Substitutions in a minibinder against TssJ

The target is the type VI secretion system lipoprotein TssJ from Thermomonas sp.

Target sequence: MLALVTLVVTVLGGCTSSGKLSKTLDKALQVVGLETTASKKPSTLTVQLHAGSNLNAGNSRKPSATIIKIYRLHGTQLFEQAPLNAFLNESSEKSALGTDLISVREVVLSPNIQQDVSEELTEDTAALGIVALFRTPADNRWRLAFDARNPELLRKGVTVGLHACALTTANIGLLSRYSGEPNSLASIRC

Starting binder sequence: FQPTWAQLGLDDMKDYVEFLADLYYDAKRDGAPQSTIDHNKSVYELAKAYYRYRQREHRANGGQ

Predicted complex (target, then binder):
């Protein structure tokens, strides 16, 4: 019992010697004031990318690394309407997505690689968009949009398979309309 | 600052440039709007020029 009291006094003394009142005050206000007033911490959404052995191979080409673009969005209408060439550079993205665009992250994914990407979602993030720049993209299978506020999606994360010319997903929080099953390649033509 | 496509290995960059070429030439062949053709051309030509630079650098460095 005496050792615990001495440790507490030593810890308090150490805190005062640091002189970082602004950080301590901010943390204390967050615990006491902001958390009780429904302070909204940003959610984290994990995007799990699983590249197949035939990544970006199309019909009969060698597999190759592929650029994957991950978007935070205020809404999906412009994202779903944009042509593929809008996603080739920053200026065309800004023009096509307008004020719906919050951020874009680019990832290079190689065949047989699994990679996780963490997205910090702000309160104004309504959707997560994913684009794969496949060499010969299958119709309507190179773009995904997810409801970034879906509780099951936030708990489980976004899971995306990347294949010869198409994306697959587990259909949790999916906003995009796929022809066929979103977790199947059975109807895909490159 | 370096764009992500500029960080590709040489063989993967060649494949990416070919993809951009296909977008540009398909747009021309299909009579797409001039703004689409011009956009696809500018992206293709930038990537192709950088790929040519990478090829020259690779040869100058003994194939590294």
């Amino acid at each position: 019992m005496l050792a615990l009291v001495t440790l507490v006094v030593t810890v308090l003394g150490g805190c005062t010697s640091s002189g970082k009142l602004s950080k301590t005050l901010d943390k204390a206000l967050q615990v006491v004031g902001l958390e009780t007033t429904a302070s909204k911490k940003p959610s984290t959404l994990t995007v799990q990318l699983h590249a197949g052995s035939n990544l970006n191979a199309g019909n009969s080409r060698k597999p190759s690394a592929t650029i994957i673009k991950i978007y935070r969005l205020h809404g999906t209408q412009l994202f779903e309407q944009a042509p593929l060439n809008a996603f080739l550079n920053e200026s065309s993205e800004k023009s096509a997505l307008g004020t719906d665009l919050i951020s874009v992250r680019e990832v290079v994914l190689s065949p047989n690689i699994q990679q996780d990407v963490s997205e910090e979602l702000t309160e104004d993030t309504a959707a997560l968009g994913i684009v794969a720049l496949f060499r010969t993209p299958a119709d309507n299978r190179w773009r995904l949009a997810f409801d970034a506020r879906n509780p099951e999606l936030l708990r489980k994360g976004v899971t995306v398979g990347l294949h010869a010319c198409a994306l697959t997903t587990a259909n949790i929080g999916l906003l995009s309309r796929y022809s066929g099953e979103p977790n199947s390649l059975a109807s895909i033509r490159c | 600052f370096q764009p992500t496509w500029a960080q590709l290995g040489l063989d993967d960059m060649k494949d990416y440039v070919e993809f951009l070429a296909d977008l540009y030439y398909d747009a021309k062949r299909d009579g797409a709007p001039q703004s689409t053709i011009d956009h696809n051309k500018s992206v293709y030509e930038l990537a192709k020029a950088y790929y040519r630079y990478r090829q020259r650098e690779h040869r100058a460095n003994g194939g590294q």

All structures and binding outcomes here are computed predictions, and none has been checked by experiment.

Problem: The binder's E18 forms salt bridges with target R61 and R135, and its F19 rests against target L84, L88, F134 and R135. Would E18G/F19L disrupt binding?

Solution: Yes, predicted binding is severely disrupted, and the starting design stays. No reliable bound structure emerges. Glycine removes a charge and tends to weaken helices, while leucine offers less surface than phenylalanine, so either could be responsible.

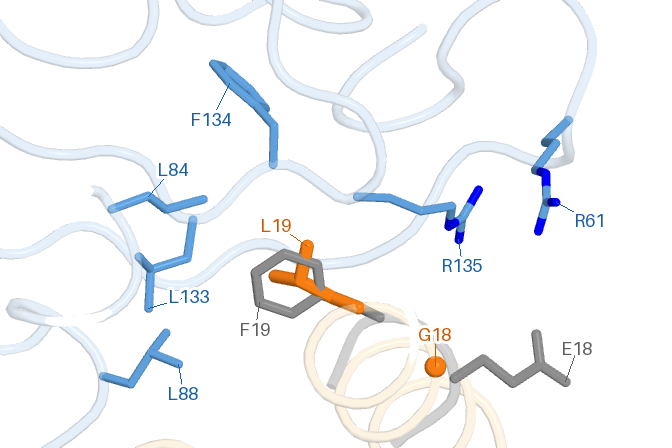
E18G/F19L near target R61, L84, L88 and R135, with old side chains in gray, new ones in orange and target residues in blue. Only one of the repeated predictions is pictured each time, with dashes for its possible hydrogen bonds; only those that persist from model to model count as bonds in the text.

Problem: Binder L20, in the second helix, touches target L88. How does L20Y compare with the starting design?

Solution: It is predicted to outperform it and becomes the best design so far. Y20 still touches target L88, while binder Y16 gains contact with target T66 and hydrogen bonds to the backbone of target I67 and L133. The larger ring may help seat Y16, one helical turn away.

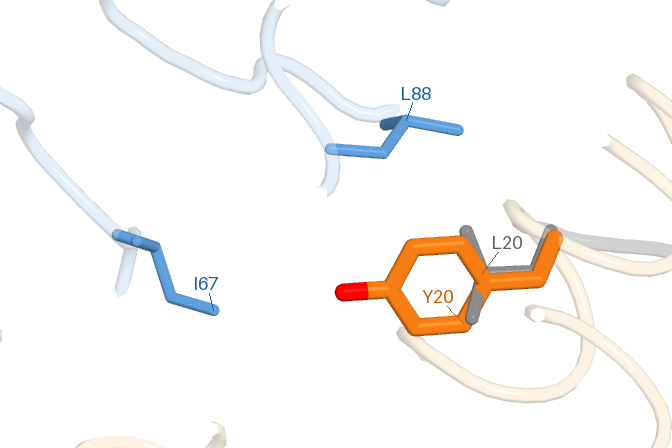
L20Y beside target I67 and L88.

Problem: Binder Y16 now bonds to the target backbone, and F19 is its hydrophobic neighbor along the helix. Is the Y16W/F19Y variant predicted to bind more strongly?

Solution: No, it is predicted to bind far more weakly and cannot be placed with confidence. Tryptophan lacks the tyrosine hydroxyl, and both substitutions add bulk, which may crowd the interface.

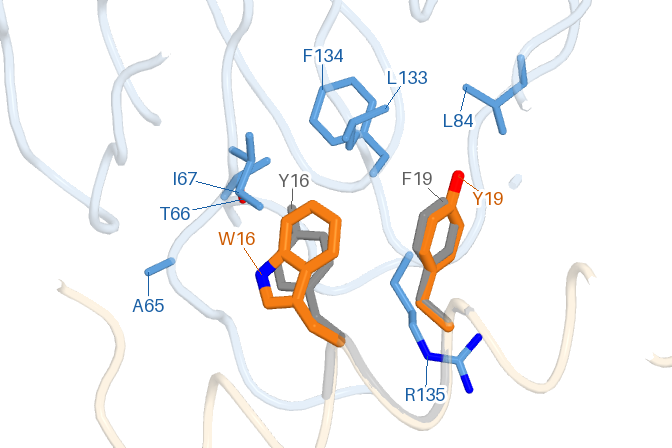
Y16W/F19Y laid onto the earlier pose, near target I67, L84, L133 and R135.

Problem: Binder Y20 and V43 meet target L88 from the second and third helices. Could you tell me how binding shifts, if at all, with Y20V/V43N?

Solution: Predicted binding shifts sharply downward, leaving no dependable model of the complex. Shrinking one side chain and making the other polar plausibly removes the hydrophobic cover over target L88.

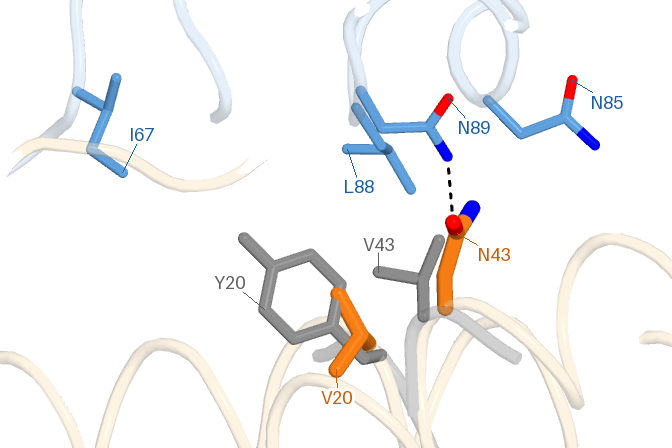
Y20V/V43N with target I67, N85, L88 and N89.

Problem: The binder's loop residue L8 leans on target V108, while its D15 only grazes target S64 and R135. Does the L8I/D15S variant hold on more tightly?

Solution: Seemingly not; its predicted grip loosens greatly, and its position becomes uncertain. Isoleucine branches closer to the backbone and may fit poorly, while serine gives up a negative charge near target R135.

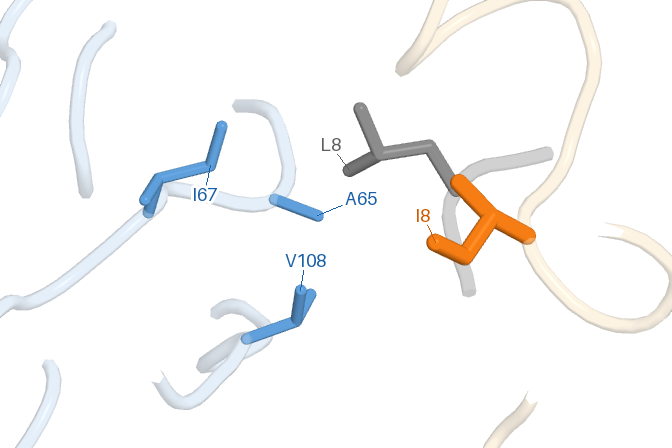
L8I superimposed on the earlier pose, beside target A65, I67 and V108.

Problem: Binder Y16 lies against target T66, I67 and L133, with hydrogen bonds to the backbone of the last two. Which label fits Y16Q: beneficial, detrimental or neutral?

Solution: Strongly detrimental in the prediction, with no convincing bound arrangement. This single substitution isolates the importance of Y16. Glutamine can also form hydrogen bonds, but probably cannot reproduce the reach and flat packing surface of tyrosine.

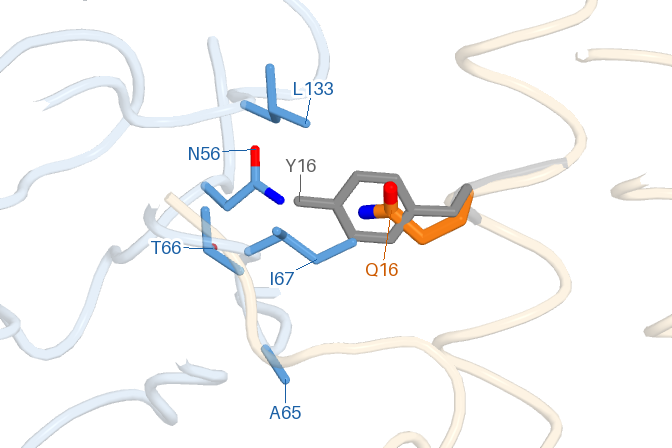
Y16Q laid onto the earlier pose, near target T66, I67 and L133.

Problem: Binder Q2 has no lasting target contact, and Q7, in the first helix, touches target V108. Would Q2I/Q7K disrupt binding?

Solution: No, it enhances predicted binding, and both substitutions are carried forward. I2 stays off the target, K7 still touches target V108, and binder T4 loses its contact with that valine. Lysine may suit the negative charge of nearby target E106, but the contacts do not explain the gain.

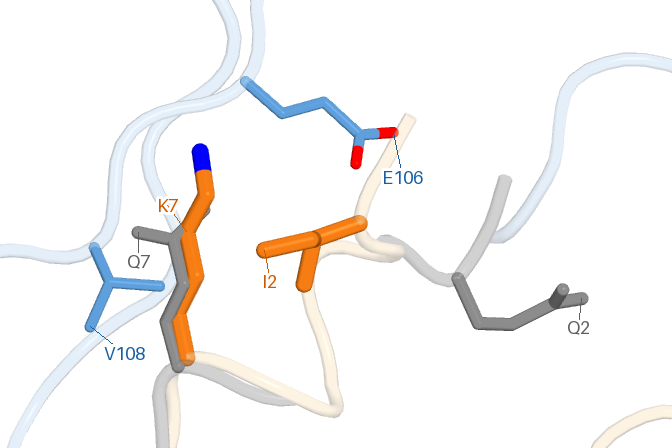
Q2I/Q7K with target E106 and V108.

Problem: Binder A32 sits in a loop with no consistent target contact. How does A32K compare with the best design so far?

Solution: It roughly matches it in the prediction and is not kept. Lysine also finds no partner on the target, which probably explains why the added charge matters so little.

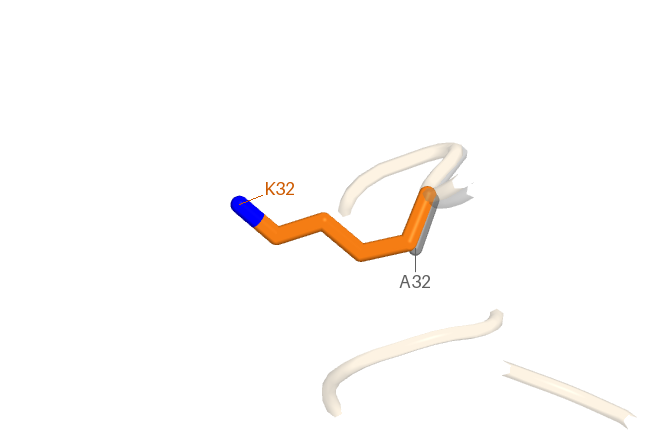
A32K, with no target residue close enough to draw.

Problem: Binder Y16 bonds to the backbone of target I67 and L133. Binder H39, in the third helix, bonds to the backbone of target N85 and touches target S92. Is Y16R/H39N predicted to bind more strongly?

Solution: No, it is expected to bind more weakly. R16 keeps the bond to target L133 and still touches I67, but loses the I67 bond and the T66 contact. N39 bonds to target N89 instead. These losses apparently outweigh gains elsewhere, including a salt bridge from binder D15 to target R135.

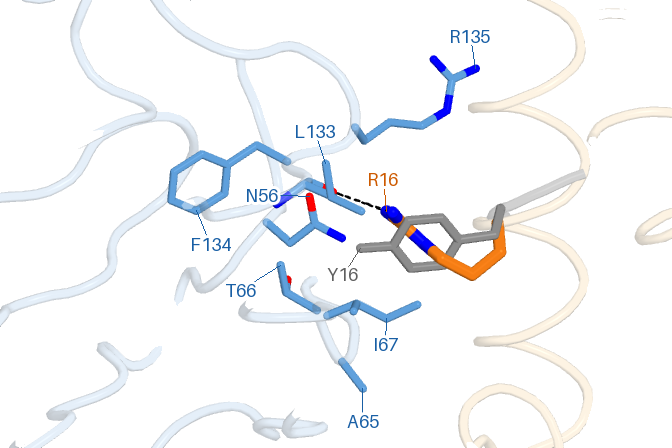
Y16R among target T66, I67, L133 and R135.

Problem: Binder L8 and Y20 cover target V108 and L88, respectively. Does the L8M/Y20H variant hold the target more tightly?

Solution: Seemingly not; its computed grip is far looser, and no trustworthy placement is found. Flexible methionine and smaller, more polar histidine may each cover these hydrophobic spots less well.

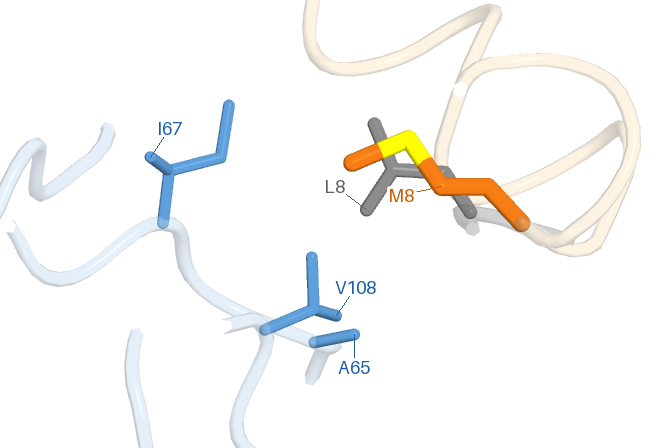
L8M overlaid on the earlier pose, with target A65, I67 and V108.

Problem: Binder D12 hydrogen-bonds to the backbone of target A65, and binder V43 touches target L88. How does binding shift, if at all, with D12L/V43W?

Solution: It shifts far downward in the prediction, and the binding geometry is unresolved. A leucine side chain cannot make that hydrogen bond, and tryptophan may be too large for the space valine fills.

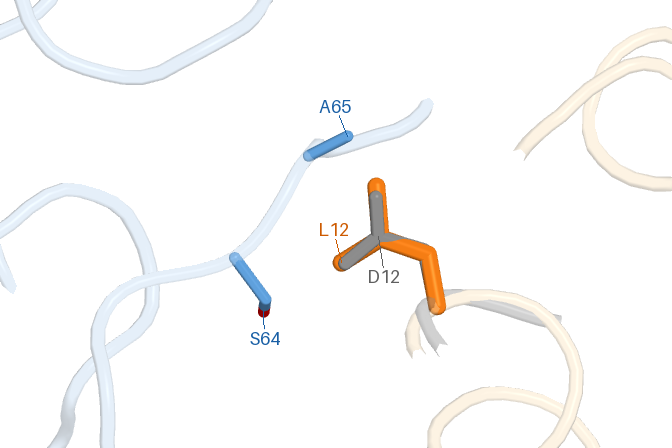
D12L laid onto the earlier pose, beside target S64 and A65.

Problem: Binder D12 bonds to target A65, while binder F19 now rests on target L84 and R135. Is D12E/F19V beneficial, detrimental or neutral?

Solution: It is predicted to be highly detrimental. The binder moves, bringing E12 to target V108 and V19 to target T66 and I67, while binder T4 and K7 lose their contacts. A longer acid and a missing ring may remove the anchors that position the second helix.

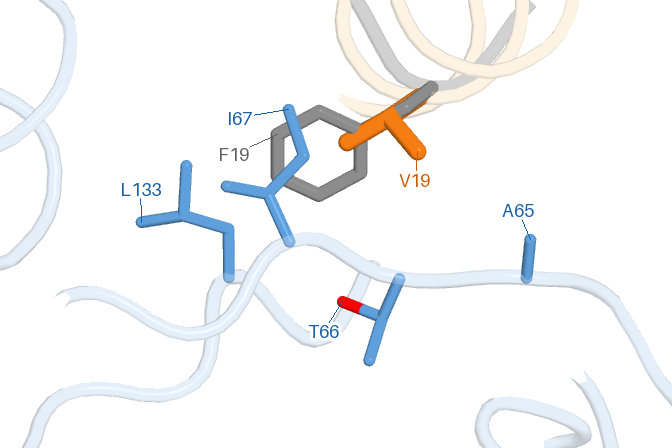
F19V near target T66, I67 and L133, with the old binder laid onto the new pose.

Problem: Binder L23, in the second helix, sits against target L88. Would L23V disrupt binding?

Solution: Yes, modelled binding is badly disrupted. V23 only brushes target N85 and L88, and new packing by binder F19 on target L88 and binder N40 on target N85 does not compensate. Valine is probably too short to fill this space.

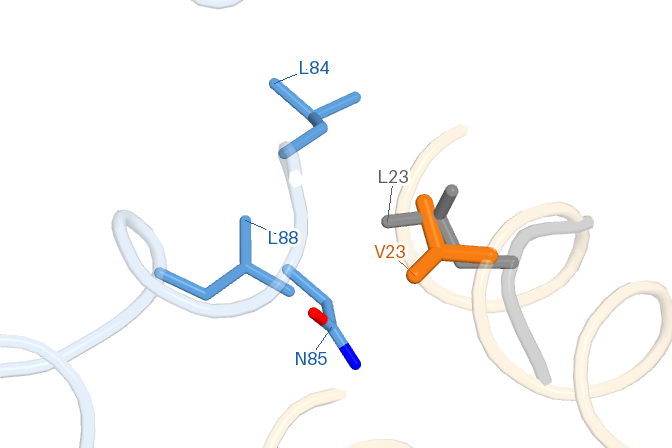
L23V facing target L84, N85 and L88.

Problem: Starting again from binder L23 against target L88, how does L23F compare with the best design so far?

Solution: It is predicted to underperform by a wide margin. F23 reaches target L84, N85 and L88, but binder H39 loses its packing against target N85, and binder V43 loses target L88. The ring may push the third helix away. Together with the valine result, this suggests that leucine's fit matters more than extra contact.

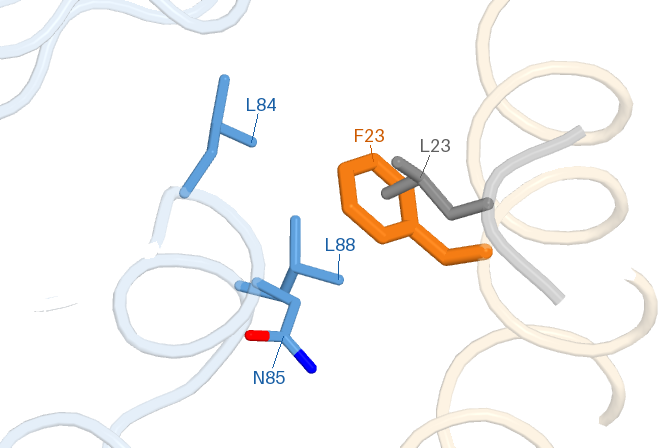
L23F facing target L84, N85 and L88.

Problem: Binder K7 touches target V108, and binder E18 pairs with target R135. Is K7M/E18S predicted to bind more strongly?

Solution: No, predicted binding is much weaker, with no well-defined complex. Serine cannot keep the salt bridge, and methionine removes a positive charge near target E106. Either loss could contribute.

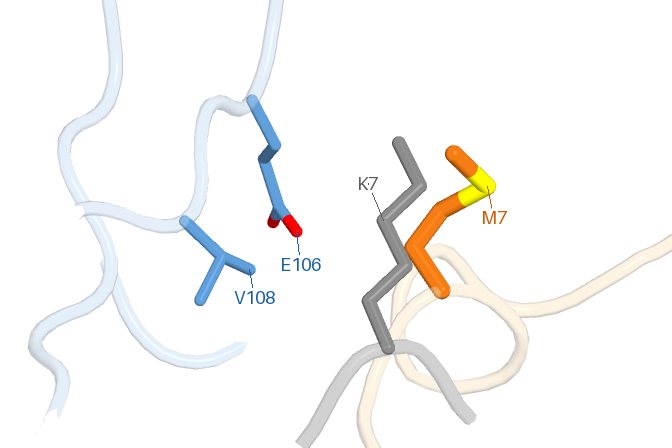
K7M next to target E106 and V108.

Problem: Binder L8 meets target V108, and binder E18 forms a salt bridge with target R135. Could you tell me how binding shifts with L8V/E18A?

Solution: Computed binding drops steeply, and the binder finds no clear seat. Shorter reach at position 8 and lost charge at 18 are both plausible causes, though this pair cannot separate them.

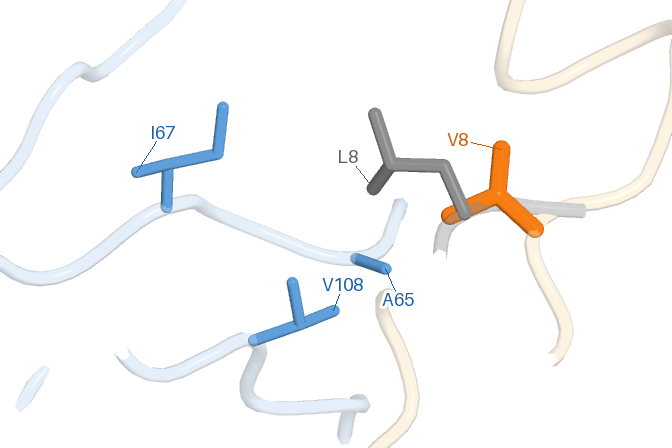
L8V superimposed on the earlier pose, near target A65, I67 and V108.

Problem: Binder I2 makes no persistent contact. Binder T4, in the first helix, touches target I67 and E106 and hydrogen-bonds to the latter. Does I2P/T4V hold on more tightly?

Solution: Yes, according to the prediction, and it becomes the best design so far. P2 stays off the target. V4 keeps both packing contacts without the hydrogen bond, and binder K7 gains a bond to the backbone of target E106. Valine, shaped like threonine but nonpolar, may suit target I67 better, or proline may steady the start of the helix.

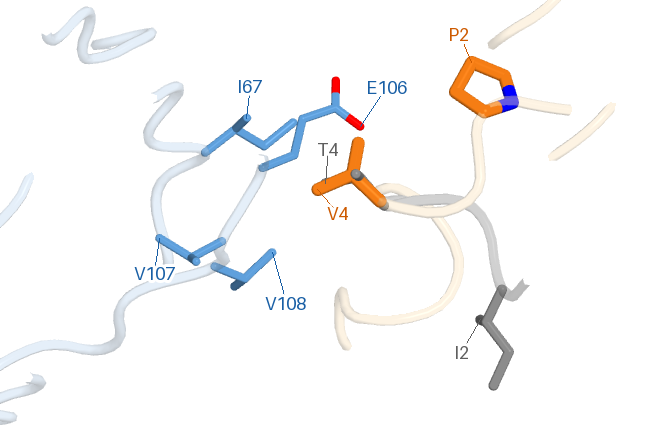
I2P/T4V with target I67, E106, V107 and V108.

Problem: Binder Y16 contacts target T66, I67 and L133, bonding to the backbone of the last two, and binder V43 touches target L88. Which label fits Y16F/V43I: beneficial, detrimental or neutral?

Solution: Severely detrimental, as modelled. Both new residues keep their packing partners, but F16 loses the backbone bonds, and binder H39 loses contact with target S92. The missing hydroxyl is a likely cause, although the larger isoleucine may contribute.

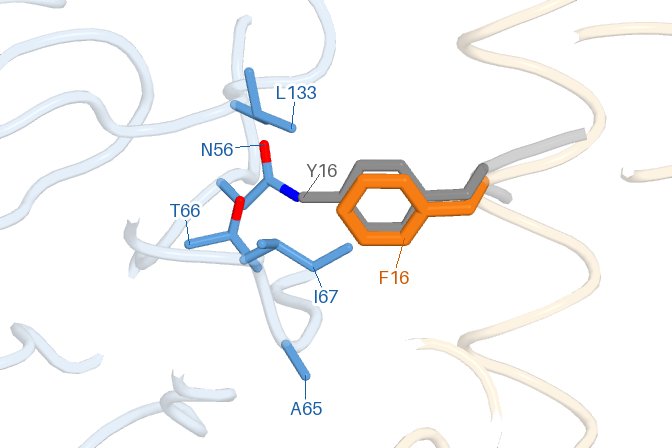
Y16F among target T66, I67 and L133.

The best design overall carries Q2P/T4V/Q7K/L20Y. It is predicted to bind far better than the starting design, with a confidently modelled interface.

Final binder sequence: FPPVWAKLGLDDMKDYVEFYADLYYDAKRDGAPQSTIDHNKSVYELAKAYYRYRQREHRANGGQ

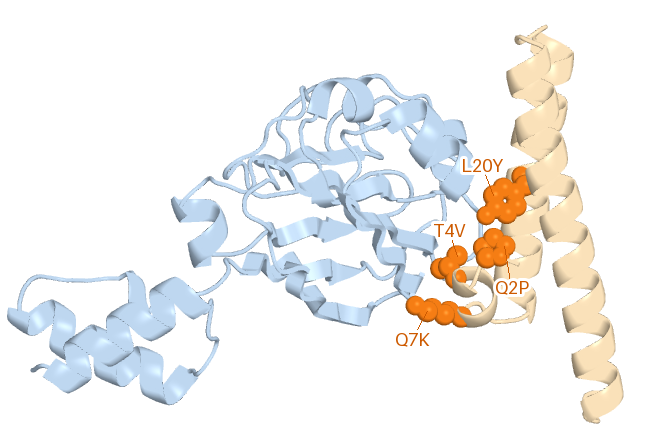
The final complex, with the target in pale blue, the binder in pale orange and side chains that differ from the start as orange spheres.

The predictions favor a binder with tyrosine at 16, packing against target T66, I67 and L133 while bonding to the backbone there. Around target L84 and L88, they favor a closely fitted hydrophobic group of binder F19, Y20, L23 and V43. Single substitutions support the choices at 16, 20 and 23, while the rest draws on paired substitutions and modelled contacts.

Along the target strands bearing I67, E106 and V108, the favored binder has a small nonpolar residue at 4, lysine at 7 and leucine at 8. Polar contacts complete the interface: binder D12 bonds to target A65, binder H39 and N40 to target N85, and in the final model binder E18 and D22 pair with target R61 and R135, respectively.

The predictions argue against replacing binder Y16, shrinking or enlarging L23, and, less directly, altering L8, D12, F19 or V43 or removing the charge at E18. Even a conservative substitution can be costly where the modelled fit is close.